Fitting an antibody to the strands and loops of Hfq

The target is Hfq, an RNA-binding protein from Polycladospora coralii. Its site spans several strands and their loops, mixing aromatic and aliphatic side chains with polar groups and accessible backbone.

The target sequence is: MAKKQLNIQEAFLSELKNKSIPCTMFLTNGFQYKGKVIGFDTYSVMLEADGKQQVVFKHVISTIVPSKKIDTRQYTG

The binder is an antibody Fv, and it starts as: VH: QVQLQQSGDDLVKPGASVKLSCKASGYDFALYSMDWIKQRPGQGLEWIGRIVPLLGKAYYNEIFKGKATLTVDISSSTAYIQLSSLSSEDSAVYFCARLLDISQSLGYWGQGTSVTVSS VL: DIQMTQSPASLSASVGETVTITCRTSGDISYKLAWYQQKQGKSPQLLVYNYDRLADGVPSRFSGSGSVTQYTLKISSLQPEDFGNYYCQHYGNLPFTFGGGTKVEIK

Numbering is sequential along each chain. Residues marked heavy or light belong to the antibody, and the rest to Hfq. Every structure and binding outcome here is computed, with no measurement behind it. Each variant is compared with the parent, the best design so far.

The first variant replaces N with S at light position 50 and L with V at light position 94. Of the two designs, the parent is the better predicted binder. Light N50 only grazes Hfq's D50, while light L94 rests against F31. The variant has no reliable pose. Valine may be too short to cover the F31 ring, but the replacements cannot be judged separately.

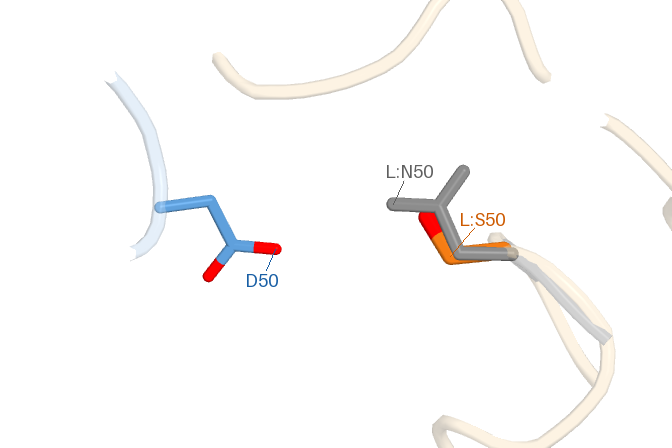
N to S at light 50 is shown near Hfq's D50, with the variant laid onto the parent's pose, the old side chain gray, the new one orange and target residues blue. Dashes in these pictures mark polar contacts in a single prediction; the description keeps to bonds found in a majority of the models.

Once Q to E is introduced at heavy position 104, the predicted interaction weakens sharply. Heavy Q104, in CDR-H3, lies against F31 and hydrogen bonds to the backbone of Q32. Glutamate has a similar shape but adds a charge and loses the amide's hydrogen bond donor. That may be costly in this parent, though no trustworthy pose emerges to confirm it.

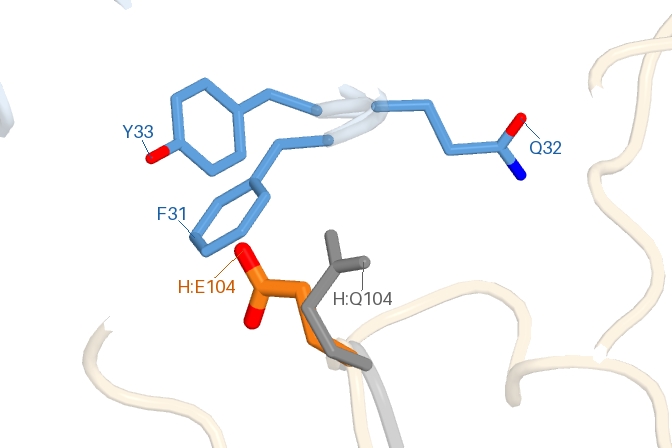
Q to E at heavy 104 is shown with Hfq's F31, Q32 and Y33.

Y to S at heavy position 59 greatly weakens predicted binding. This CDR-H2 tyrosine lies across the turn formed by T28, N29 and G30 and hydrogen bonds to the T28 backbone. The variant cannot be placed with confidence. Serine keeps a hydroxyl but has neither the reach nor the flat face of the ring, so it plausibly leaves the turn uncovered.

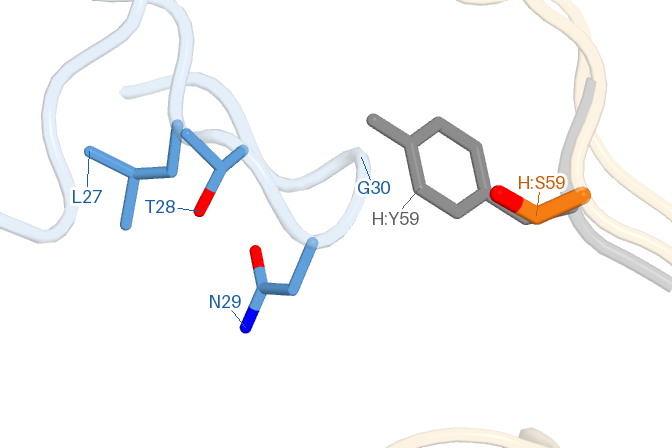
Y to S at heavy 59 is shown with Hfq's L27, T28, N29 and G30.

With Y to N at heavy position 59 and L to Y at light position 94, affinity will probably decrease. The parent's contacts with the turn and with F31 give way to an uncertain pose. Asparagine offers less surface than tyrosine, and a ring in place of light L94 may crowd F31. Either could be responsible, and the starting design remains the parent.

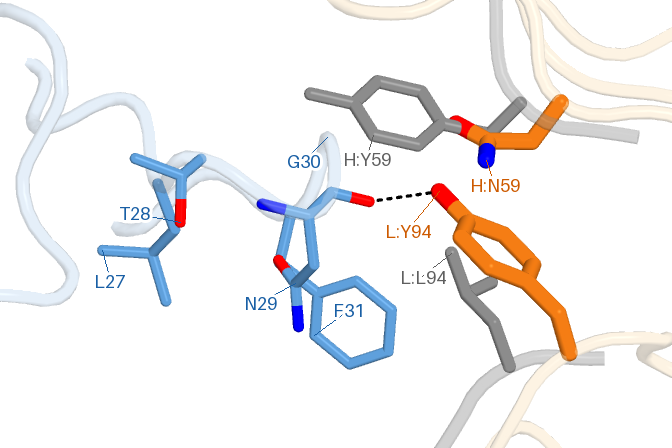
Y to N at heavy 59 and L to Y at light 94 are shown with Hfq's L27 through F31.

Swapping L to F at heavy position 54 leaves predicted binding about the same. The CDR-H2 leucine sits on V65, and phenylalanine reaches both V65 and F26. The extra hydrophobic contact brings no evident benefit, so the replacement is not kept.

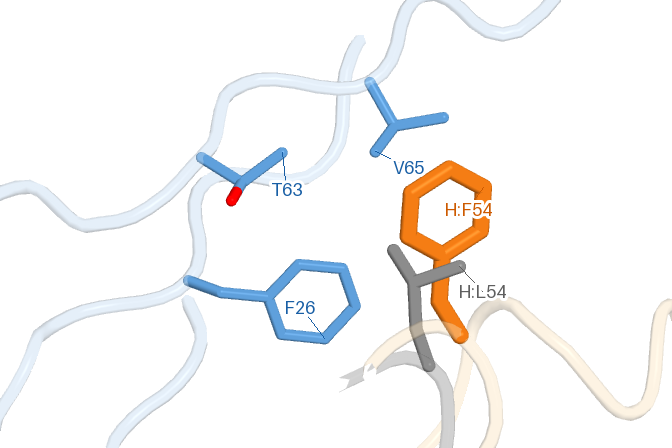
L to F at heavy 54 is shown with Hfq's F26, T63 and V65.

Now consider three heavy replacements together: L to S at position 54, Q to E at position 104 and G to A at position 107. They help predicted binding, and the variant becomes the parent. Heavy S54 trades the packing on V65 for light contact with F26, T63 and V65. Heavy E104 keeps glutamine's contacts with F31 and the Q32 backbone, and heavy 107 has no lasting contact before or after.

Elsewhere, heavy L31 gains a backbone hydrogen bond to T24 and packs against S67, heavy Y59 bonds to the L27 backbone, and heavy I102 eases away from D50. The antibody may be settling slightly differently. No single replacement can take the credit, but the glutamate that fares so poorly alone is accommodated in this company.

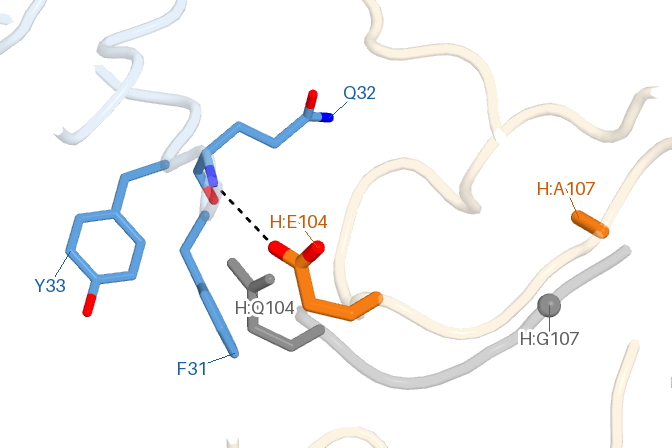
Q to E at heavy 104 and G to A at heavy 107 are shown with Hfq's F31, Q32 and Y33.

The next variant changes D to P at heavy position 28, Y to I at heavy position 32 and L to R at heavy position 99. Between it and the parent, the parent is by far the better predicted binder. There, heavy D28 brushes S67, heavy Y32 leans on K34 and heavy L99 lies against Q32. The variant yields no dependable pose. Proline could distort CDR-H1, isoleucine removes a ring from beside the lysine, and arginine puts a long, charged group at a packing position.

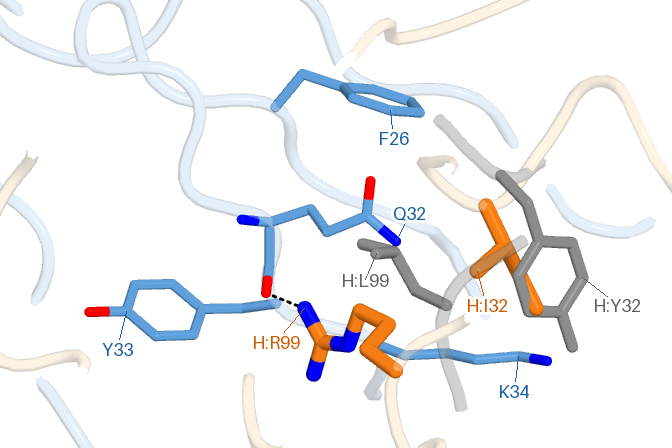
Y to I at heavy 32 and L to R at heavy 99 are shown with Hfq's F26, Q32, Y33 and K34.

After D to E at heavy position 101, the modelled interaction weakens. Both acids make only glancing contact with K34, so the longer one gains no closer pairing with the lysine. The contacts do not explain the loss, and the aspartate stays.

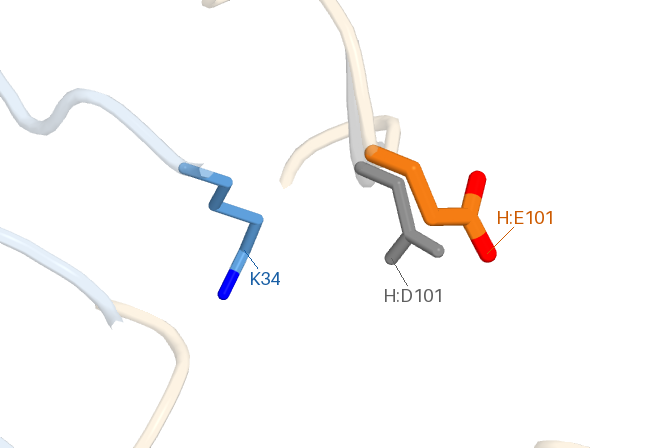
D to E at heavy 101 is shown with Hfq's K34.

I to F at heavy position 102 strengthens predicted binding. The CDR-H3 isoleucine only skims D50, whereas phenylalanine packs against K34, A49 and D50. The ring probably fills space that isoleucine cannot reach, since even charged residues offer carbon atoms to pack against. Light R53 also comes near the similarly charged K52, without cancelling the gain. This variant is the new parent.

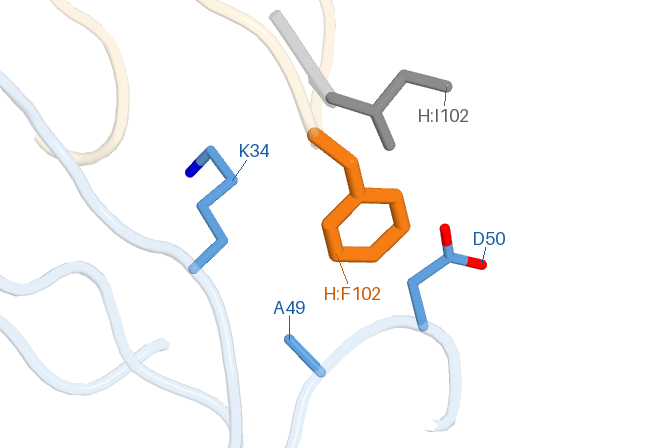
I to F at heavy 102 is shown with Hfq's K34, A49 and D50.

In the event of Y to T at light position 91, affinity is expected to fall. Both residues sit at the fringe of F31, so target contacts do not account for the difference. The tyrosine may instead support the neighbouring antibody loops, and it is retained.

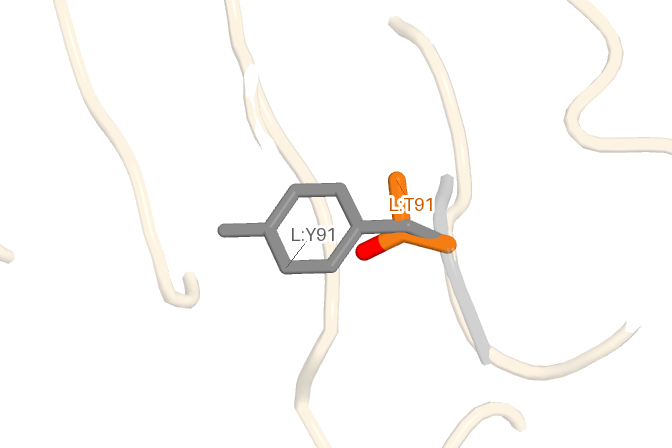
Y to T at light 91 is shown, with no Hfq residue close enough to draw.

Swapping in S to T at heavy position 33 and G to K at light position 92 makes a stronger predicted binder. In CDR-H1, threonine keeps serine's backbone and side-chain hydrogen bonds to Q32 and adds packing on F26, presumably through its methyl group. Light 92 hardly meets F31 as either residue. Light L94 regains its packing on F31 and light R53 moves clear of K52, while heavy Y59 loses its bond to L27. The threonine is an appealing explanation, but it is not tested alone. Both replacements carry forward.

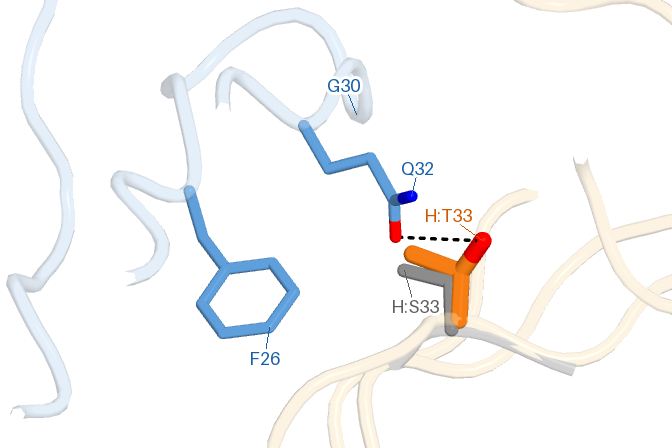
S to T at heavy 33 is shown with Hfq's F26, G30 and Q32.

Take G to R at heavy position 56 together with Y to F at heavy position 59. Predicted binding hardly changes, and the parent stays. Heavy 56 makes no persistent contact either way. Heavy F59 gives up the hydrogen bond to the T28 backbone but packs on T28 as well as N29 and G30. This suggests that the ring matters more than its hydroxyl.

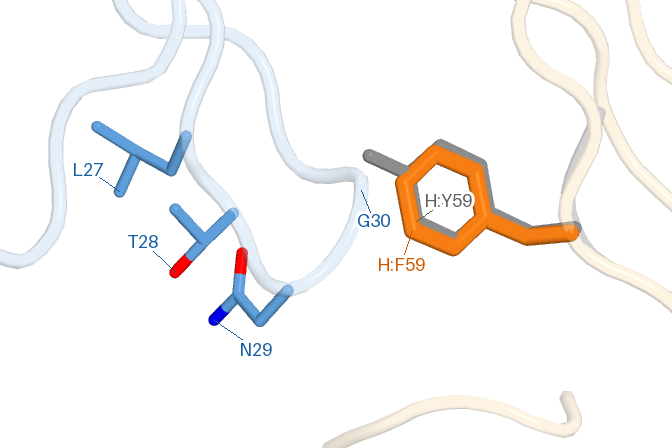
Y to F at heavy 59 is shown with Hfq's L27, T28, N29 and G30.

Another variant combines L to S at heavy position 55, A to T at heavy position 58 and Y to F at heavy position 59. Set against the parent, it is the better predicted binder and takes over. Heavy S55 only grazes T63, where leucine packs, and heavy 58 remains without a steady partner. Heavy F59 again exchanges a hydrogen bond for fuller packing on the turn, and light L94 now reaches G30. Since phenylalanine brings no net gain in the previous pairing, its neighbours may help by adjusting CDR-H2.

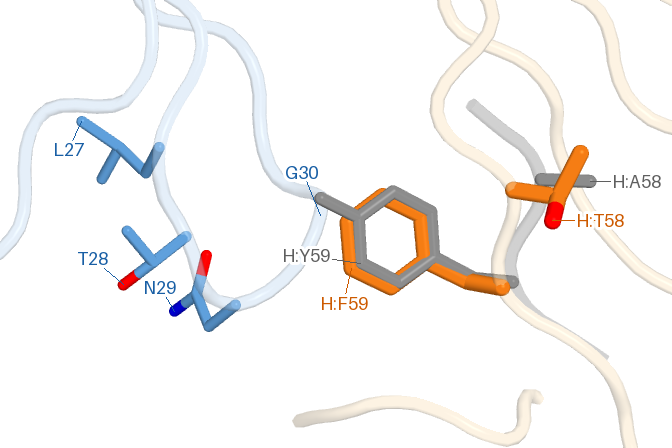
Y to F at heavy 59 and A to T at heavy 58 are shown with Hfq's L27, T28, N29 and G30.

Once A to S at heavy position 30, L to F at heavy position 100 and E to R at heavy position 104 are introduced, the predicted interaction becomes much weaker. Heavy 30 stays at the edge of F26 and V65, and heavy 100 loses its faint contact with Q32. Heavy R104 still packs on F31 but abandons the Q32 backbone to pack against and hydrogen bond with Y33. Heavy D101 stops packing on K34, and heavy F102 leaves K34 and A49. The larger side chains may be displacing CDR-H3, so none of these replacements is kept.

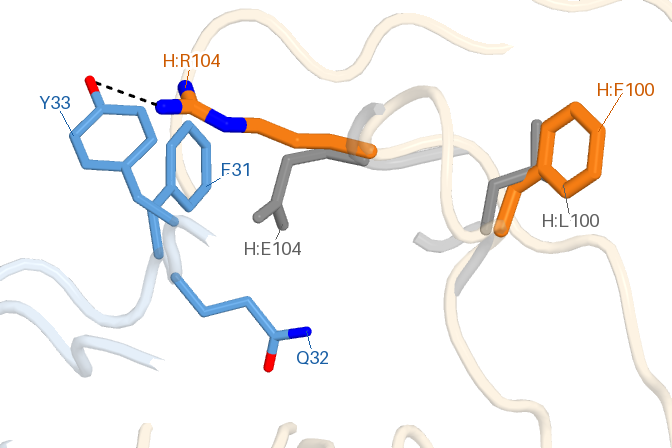
E to R at heavy 104 and L to F at heavy 100 are shown with Hfq's F31, Q32 and Y33.

L to M at heavy position 31, F to D at heavy position 59 and F to K at light position 96 together weaken predicted binding severely. In the parent, heavy L31 makes backbone hydrogen bonds to T24 and K34 and packs on V65 and S67, heavy F59 covers the turn, and light F96 meets F31. No convincing pose remains. Putting charges in place of both rings is a likely cause, though methionine's share is unknown.

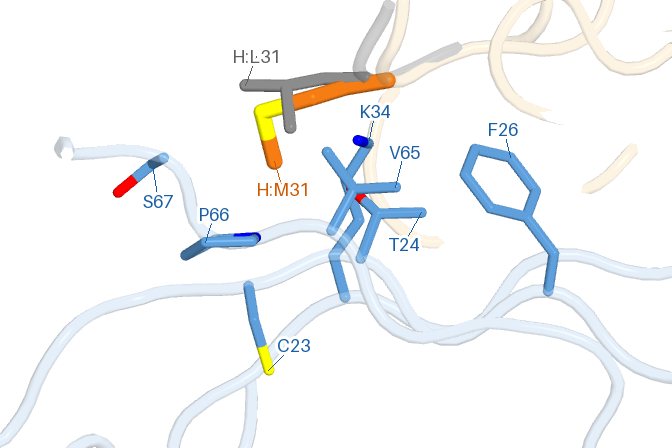
L to M at heavy 31 is shown with Hfq's C23, T24, F26, K34, V65, P66 and S67, the variant laid onto the parent's pose.

The best design overall carries heavy T33, S54, S55, T58, F59, F102, E104 and A107, plus light K92. It is predicted to bind far better than the start, with a confidently modelled interface.

Its sequence is: VH: QVQLQQSGDDLVKPGASVKLSCKASGYDFALYTMDWIKQRPGQGLEWIGRIVPSSGKTFYNEIFKGKATLTVDISSSTAYIQLSSLSSEDSAVYFCARLLDFSESLAYWGQGTSVTVSS VL: DIQMTQSPASLSASVGETVTITCRTSGDISYKLAWYQQKQGKSPQLLVYNYDRLADGVPSRFSGSGSVTQYTLKISSLQPEDFGNYYCQHYKNLPFTFGGGTKVEIK

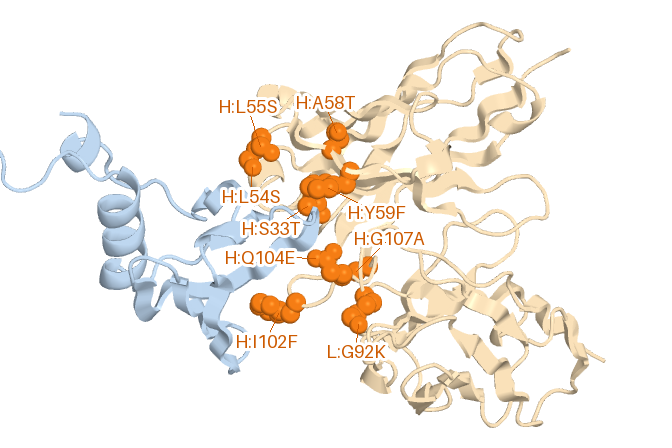
The final complex is shown with Hfq pale blue, the antibody pale orange and the side chains that differ from the start as orange spheres.

On this target, the predictions favor hydrogen bonds along the strands, surrounded by close packing. Heavy L31 bonds to T24 and K34 and covers V65 and S67. A small hydroxyl residue at heavy 33 engages Q32, with heavy L99 alongside, and heavy R50 bonds to the G30 backbone. Heavy V52 and T33 meet F26, while hydrophobic light L94 and F96 meet F31. Rings are favored at heavy 59, over the turn, and at heavy 102, against K34, A49 and D50, with heavy Y32 and D101 also flanking K34. Heavy 104 reaches F31 and the Q32 backbone as glutamine or, only alongside other changes, as glutamate.

The predictions discourage small polar residues at heavy 59, lengthening heavy D101 and trading light Y91 for threonine, and they show no reward for extra bulk at heavy 54. Positive charges at heavy 99, heavy 104 or light 96 are also worth avoiding, though that evidence comes only from combined replacements.